The target is a bacterial riboflavin kinase.

Target sequence: MSDWIQVKGSVKKGHGVASGKSGDPRFPKGTIAMQKPLFAEQGLDISGYFLGTINVSIYPYRYEIEKPKYTFRDIKWAKEEPAEDFSFFDCRIILNSGEKFEGLVYYPHPETKPEHFQEPEVLEIMTPFIQDLKYEDEVVLELDRRQIEIHKS

Starting nanobody sequence: QVQLQESGGGLVQAGGSLRLSCAAAGRTDSIFMMGWFRQAPGKEREFVGTMQLVDDNTYYADSVKGRFIISRDNAKNTVYLQMNSLKPEDTAVYYCAAIEDQFNYGLSYDYWGQGTQVTVSS

Predicted complex (target, then binder):
């Protein structure tokens, strides 16, 4: 049973960790594209999703993981990187226009990814392609309180 | 940086076809998405379609779905827009645009071409 809550957020520029845009020859297609078939083997098909994330800051609130919808452990998605753990949480993103998209919070576990630092107030959101977002746009996230908790710091 | 150059615009009769090209130069290995926009006189620039270069997935505006096809030639760093079943309302200046960062998908395009005119006569 879902327990939806709303939180205001602001779209932020990411750190480029998930993309192939750093010029790193190990990840020519970006990290999410490389991970996709392994998630599918574990039962999560992201074929309907854009292979990238929207970074949303919920400052001054922070999030804590409760019970993810999916958790995949020991995923070896790149030859040159250690295996990683990934969790996913149901979410929706609501634009200023009122348009709503179903999505997933994408959470590579920090304890298994030394090159990836997750800010406690920044969520990475996977959705279908969204063409009308800009940096600093205000959005509303709908999150399931049974999966992820939100606290004001 | 990245430079984009469109070509292939022109005059065509309604029901006809036209193929636009967008050649990318410079730091082309950093491009995440390449896409097409258009602007008719007196109107705002509107999205036409885009391609995510990592897997060649394409996304189109509803007004062109089924008529326009985006493709690319990776060896030449060139993205194409095949426009079929053209209508007078497709008349516009067509712009190529590119994004370097997947975190900006659909947010704003970093690089723009100068545009190429497409005119569809009835």
């Amino acid at each position: 049973m879902s327990d939806w809550i709303q939180v205001k957020g602001s779209v932020k520029k990411g750190h480029g960790v998930a993309s192939g845009k750093s010029g790193d020859p190990r990840f020519p297609k970006g990290t999410i594209a490389m991970q996709k078939p392994l998630f599918a083997e574990q039962g999560l098909d992201i074929s309907g999703y854009f292979l990238g994330t929207i970074n949303v800051s919920i400052y001054p609130y922070r999030y804590e993981i409760e019970k993810p919808k999916y958790t995949f452990r020991d995923i070896k998605w790149a030859k040159e990187e250690p295996a990683e753990d990934f969790s996913f949480f149901d979410c929706r993103i609501i634009l200023n226009s009122g348009e709503k998209f179903e999505g997933l919070v994408y959470y590579p576990h920090p304890e298994t990814k030394p090159e990836h630092f997750q800010e406690p107030e920044v969520l990475e959101i996977m959705t279908p392609f969204i063409q009308d977002l800009k940096y600093e746009d205000e959005v509303v996230l709908e999150l399931d309180r049974r999966q992820i908790e939100i606290h004001k710091s | 940086q990245v430079q984009l150059q469109e070509s292939g615009g022109g005059l065509v009769q309604a029901g006809g076809s036209l193929r636009l090209s967008c050649a990318a130069a410079g730091r082309t290995d950093s491009i995440f998405m390449m896409g097409w926009f258009r602007q008719a006189p007196g109107k705002e620039r509107e999205f036409v379609g885009t391609m995510q270069l990592v897997d060649d997935n394409t996304y189109y505006a509803d007004s062109v779905k089924g008529r326009f096809i985006i493709s690319r030639d990776n060896a030449k760093n060139t993205v194409y827009l095949q426009m079929n079943s053209l209508k007078p309302e497709d008349t516009a200046v067509y712009y190529c645009a590119a994004i370097e960062d997947q975190f900006n998908y659909g947010l704003s395009y970093d690089y723009w071409g100068q545009g190429t005119q497409v005119t569809v006569s009835s």

Every structure and every change in binding described here is computed, not measured.

Problem: Is F32Y + M33H + Y59L in the binder a neutral change for predicted binding?

Solution: No, it is detrimental. In the starting design, CDR1 residues F32 and M33 and CDR2 residue Y59 all rest against target F50, and the latter two also reach target F129. The variant cannot be placed with confidence. A more polar histidine may suit these aromatic rings less than methionine does, but this step cannot separate the three mutations.

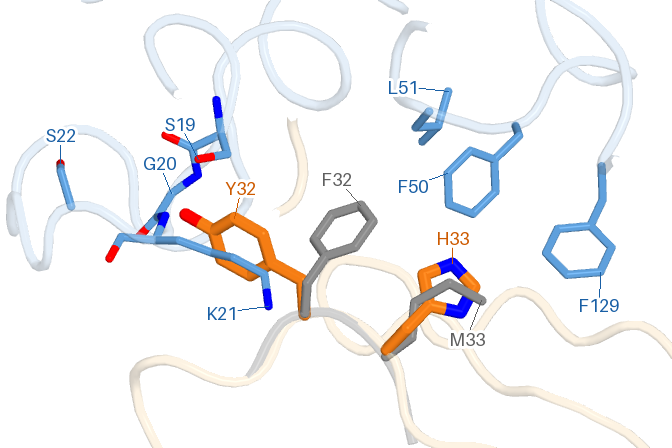
F32Y and M33H, overlaid on the earlier pose, with old side chains gray, new ones orange and target residues, including F50 and F129, blue. In every panel, a dashed line is a polar contact in that particular model; some don't hold up in repeat predictions, and the text doesn't count them.

Problem: Does Q52W compromise predicted binding relative to the working design, still the starting sequence?

Solution: Yes, it does. Binder Q52, in CDR2, lies against target F50 and L51 and hydrogen-bonds to the L51 backbone. With tryptophan, no reliable pose emerges. The bulky ring probably cannot reproduce the fit and hydrogen bond of the slender amide.

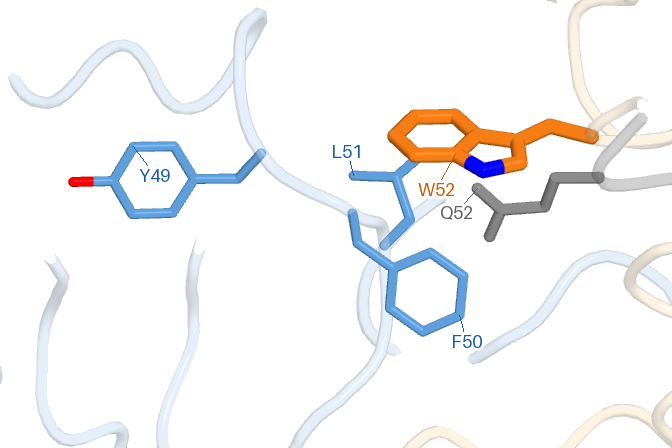
Q52W beside target Y49, F50 and L51.

Problem: Is it correct to say that Y59G outperforms the working design in modelled binding?

Solution: No, performance is on par, and Y59 stays. Glycine gives up the ring's contacts with target F50 and F129, and binder framework residue F47 also loses F129. Meanwhile, binder Q52, N57 and Y105 gain hydrogen bonds to the target backbone at Y49, G48 and I130, respectively, which may offset the lost packing.

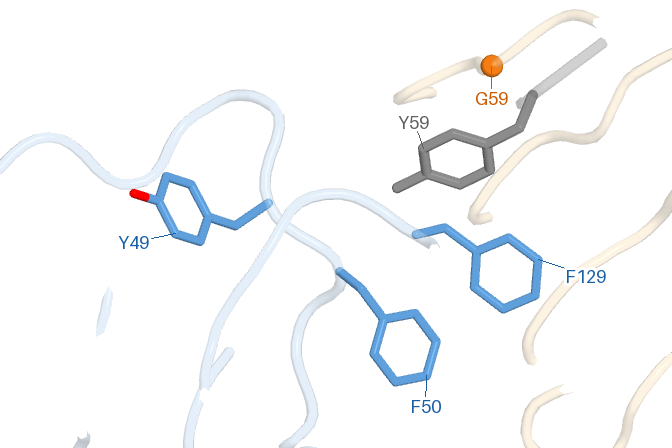
Y59G beside target Y49, F50 and F129.

Problem: What is the expected binding outcome of D55L + N104S + Y105V?

Solution: Probably diminished binding. Binder D55, in CDR2, only grazes target L51. In CDR3, N104 hydrogen-bonds to target Y135, and Y105 spreads across target F50, G52, T53, I54 and F129. The variant has no dependable pose. Shortening both CDR3 side chains may remove useful contacts, though no mutation is tested alone.

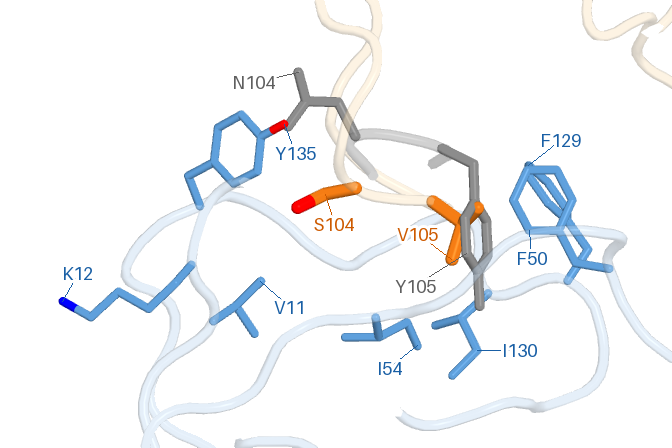
Y105V and N104S near target F50, I54, F129 and Y135.

Problem: Imagine a binder that differs from the working design only by S108N. How would its predicted affinity compare?

Solution: It is higher, and this becomes the working design. Serine at this CDR3 position makes no lasting contact, whereas asparagine settles against target Y135. Its slightly longer reach plausibly lets it meet the aromatic ring.

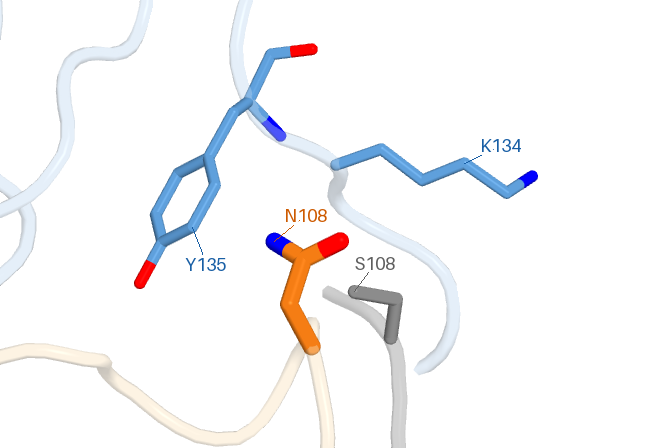
S108N beside target K134 and Y135.

Problem: Is D55K + D101Q + F103Y neutral as far as computed binding goes?

Solution: No, it is strongly detrimental. In the working design, binder D55 skims target L51, and D101 in CDR3 touches target S22. Binder F103 lies against target G14, and its backbone hydrogen-bonds to target G14 and N55. The variant yields no trustworthy pose. Removing two negative charges, adding a positive one and putting a hydroxyl on the ring could each contribute.

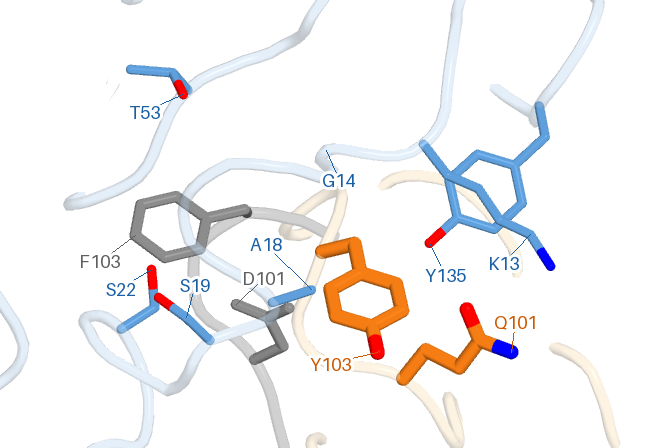
F103Y and D101Q near target K13, G14, S22 and Y135.

Problem: Is Q102P predicted to compromise binding?

Solution: Yes. Binder Q102, in CDR3, hydrogen-bonds to target T31, and the proline variant cannot be positioned reliably. Proline has no side-chain amide and restricts the backbone, so the cost may lie in the lost bond, the loop's shape or both.

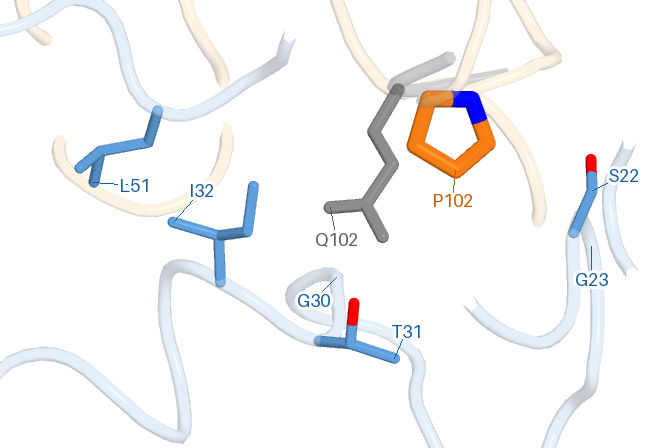
Q102P, overlaid on the earlier pose, near target G30, T31 and I32.

Problem: Would Q52K + L107K outperform the working design in predicted binding?

Solution: No, it underperforms by a wide margin. Binder Q52 holds its place against target F50 and L51, backbone hydrogen bond included, while L107 in CDR3 leans on target K134. With two lysines, no convincing pose is found. One would put charge beside hydrophobic residues and the other beside a like charge, and either could be costly.

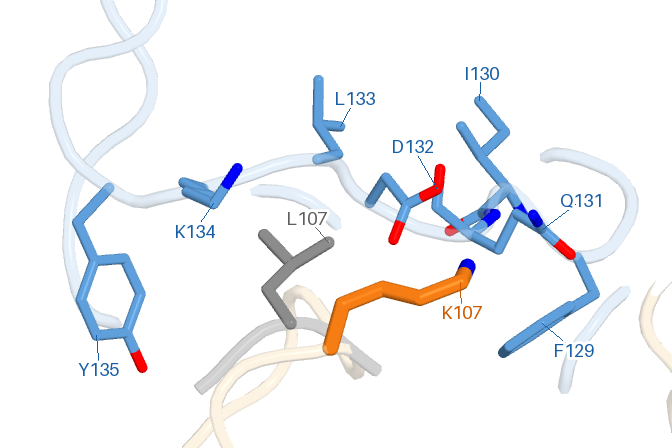
L107K, overlaid on the earlier pose, along target F129 to Y135.

Problem: What should we expect for binding from D29F + Y105P?

Solution: Probably improved binding, and both mutations are carried forward. In CDR1, D29 has no stable contact, whereas F29 meets target G23. Binder Y105 touches target F50, T53, I54 and F129 and hydrogen-bonds to the backbone of P128 and I130; proline keeps only F50. Elsewhere, binder D110 gains a salt bridge with target K13. The tyrosine is therefore replaceable here, perhaps because the new contacts or a stiffer loop compensate.

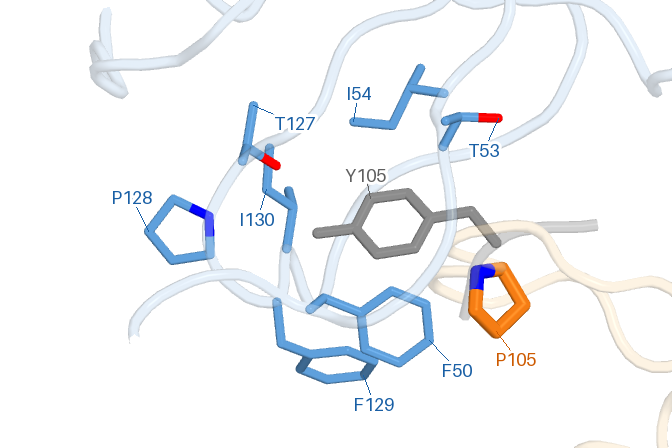
Y105P among target F50, T53, I54 and F129.

Problem: Suppose the working design takes on S30A + F32G + F103G. How would its modelled affinity compare?

Solution: It is higher, and all three are kept. Binder S30, in CDR1, makes a backbone hydrogen bond to target S22, which alanine merely brushes at this step. Binder G32 loses target F50. Position 103 trades packing against target G14, S19 and N55 for faint contact with F50 and T53, and binder V54 loses target A33. These losses do not explain the gain, though glycine might let the loops settle more comfortably.

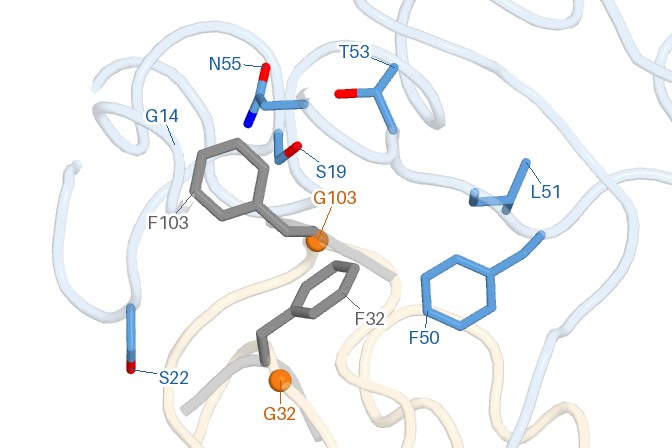
F103G and F32G near target G14, S19, F50 and N55.

Problem: Is Y59L + L107I predicted to be a neutral change?

Solution: No, it is severely detrimental. Binder Y59 covers target F50 and F129. Binder L107 now lies along target Q131, D132 and K134, with a hydrogen bond between its backbone and that of target L133. The variant's placement is uncertain. Isoleucine branches close to the backbone and might disturb that pairing, but losing the aromatic ring could also matter.

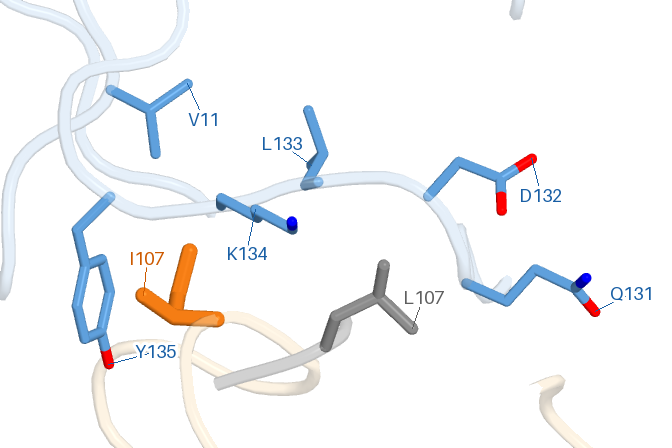
L107I, overlaid on the earlier pose, along target Q131 to Y135.

Problem: Does Q102P + G103L compromise computed binding?

Solution: Yes, greatly. Binder Q102 touches target S19 and G30, while proline touches S19 and K21; leucine at 103 makes only glancing contacts. The pose shifts, bringing binder E100 and D101 against target K21 and binder V54 against target A33. However, binder L107 and N108 lose their hydrogen bonds to the target backbone at L133 and Y135. The new packing seems a poor exchange for those bonds.

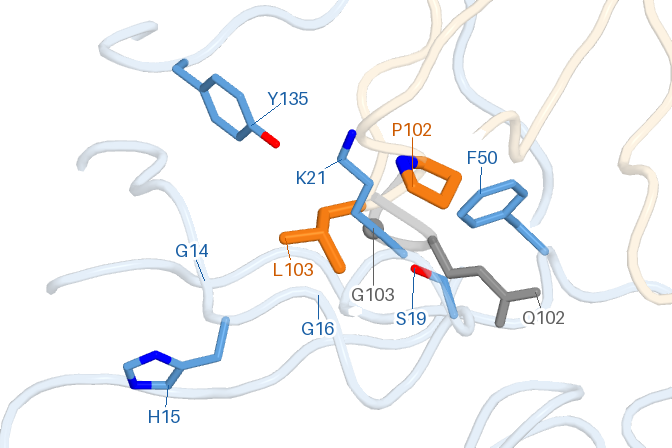
Q102P and G103L near target S19, K21, F50 and Y135.

Problem: Is it fair to say that G106E outperforms the working design in predicted binding?

Solution: No, it falls far short. Binder G106, in CDR3, lightly touches target I130, Q131 and L133. Glutamate reaches target K134 and Y135 and hydrogen-bonds to the Y135 backbone, but the binder shifts. Despite further new contacts, binder Y59 loses target F50, and binder N104 loses target F50 and I54. Making room for a side chain here appears to pull the binder off that hydrophobic patch.

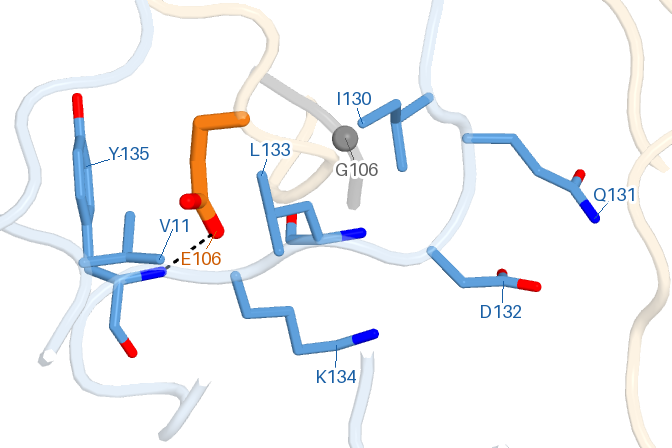
G106E beside target I130 to Y135.

Problem: What binding outcome is expected from G106H + L107I + N108S?

Solution: Probably weaker binding. Histidine reaches target F50 in place of glycine's light contacts. Binder I107 lies along target D132 to K134 but lacks leucine's backbone bond to L133. Binder S108 touches target Y135 without asparagine's hydrogen bond or its contact with K134. Binder N104 also loses its bond to the target P128 backbone, so weakened hydrogen bonding is a plausible cause.

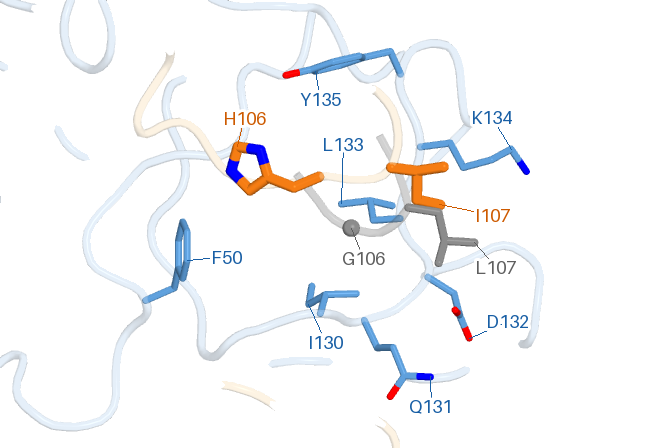
L107I and G106H near target F50, D132, L133 and K134.

Problem: Imagine the working design with only N108S. How would its predicted affinity compare?

Solution: It is higher, so the original serine returns. It loses target K134 but keeps both the contact with Y135 and the hydrogen bond to its backbone. Binder I99 gains target Y135, and binder D55 gains target L51. The preference at 108 has reversed, presumably because the loops have since changed. This also points to G106H, L107I or both as the liability in the previous step.

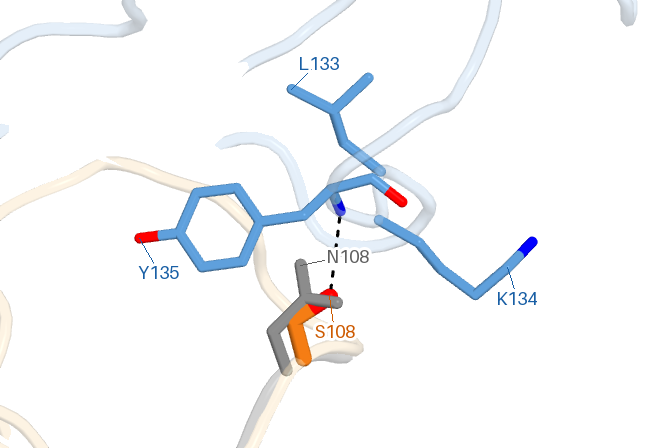
N108S beside target L133, K134 and Y135.

Problem: Is M33A + V54E + Q102E neutral for modelled binding?

Solution: No, it is highly detrimental. Alanine loses methionine's contact with target F50. Binder V54, in CDR2, sits against target K29 and L51, whereas glutamate only skims K29 and its surroundings. Binder E102 meets target F50 and G52 more firmly than glutamine does, and binder P105 gains target L133. However, binder I31 loses target S22 and K29, and binder D55 loses target L51. The loss of CDR1 and CDR2 packing probably outweighs the gains.

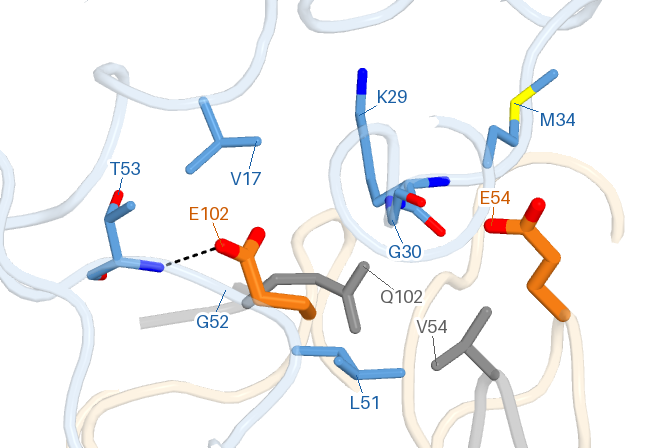
Q102E and V54E near target K29, M34, L51 and G52.

The best design overall carries D29F + S30A + F32G + F103G + Y105P. It is predicted to bind far better than the start, with moderate confidence in its modelled interface.

Final sequence: QVQLQESGGGLVQAGGSLRLSCAAAGRTFAIGMMGWFRQAPGKEREFVGTMQLVDDNTYYADSVKGRFIISRDNAKNTVYLQMNSLKPEDTAVYYCAAIEDQGNPGLSYDYWGQGTQVTVSS

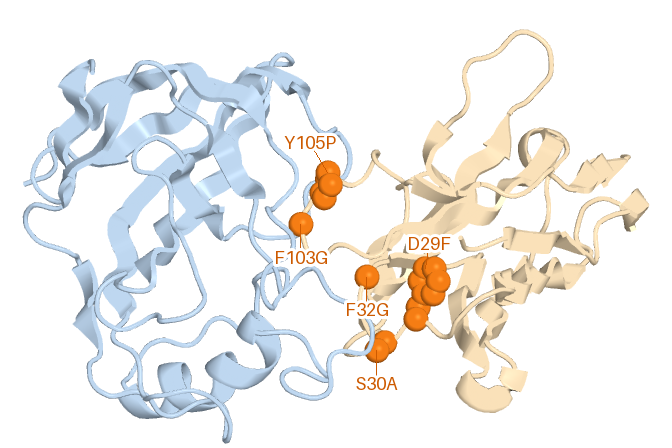
The final complex, with the target pale blue, the binder pale orange and side chains that differ from the start as orange spheres.

The predictions favor a binder that covers target F50, L51 and F129 with mostly uncharged side chains. Binder M33, F47, T50, V54 and Y59 supply this packing, although glycine at 59 is tolerated in the starting design. Amides suit binder positions 52 and 104, where they combine packing with hydrogen bonds to the target backbone at L51, P128 and I130.

Along target Q131 to Y135, the favored arrangement is glycine at binder 106, leucine at 107 with its backbone paired to target L133, and a small polar residue at 108, serine in the final context. Binder A30, I31 and E100 engage target S22, while acidic D101 and D110 meet target K13. Glycines at 32 and 103, alanine at 30, phenylalanine at 29 and proline at 105 are favored in combination, with their separate contributions unknown.

The predictions argue against tryptophan at 52, proline at 102 and glutamate at 106, each unfavorable alone. Replacing M33, V54 or L107, or putting lysine at 52, also looks risky, though that evidence comes only from combined mutations. Above all, they disfavor new contacts that come at the expense of the packing around target F50 or the hydrogen bonds to the target's backbone.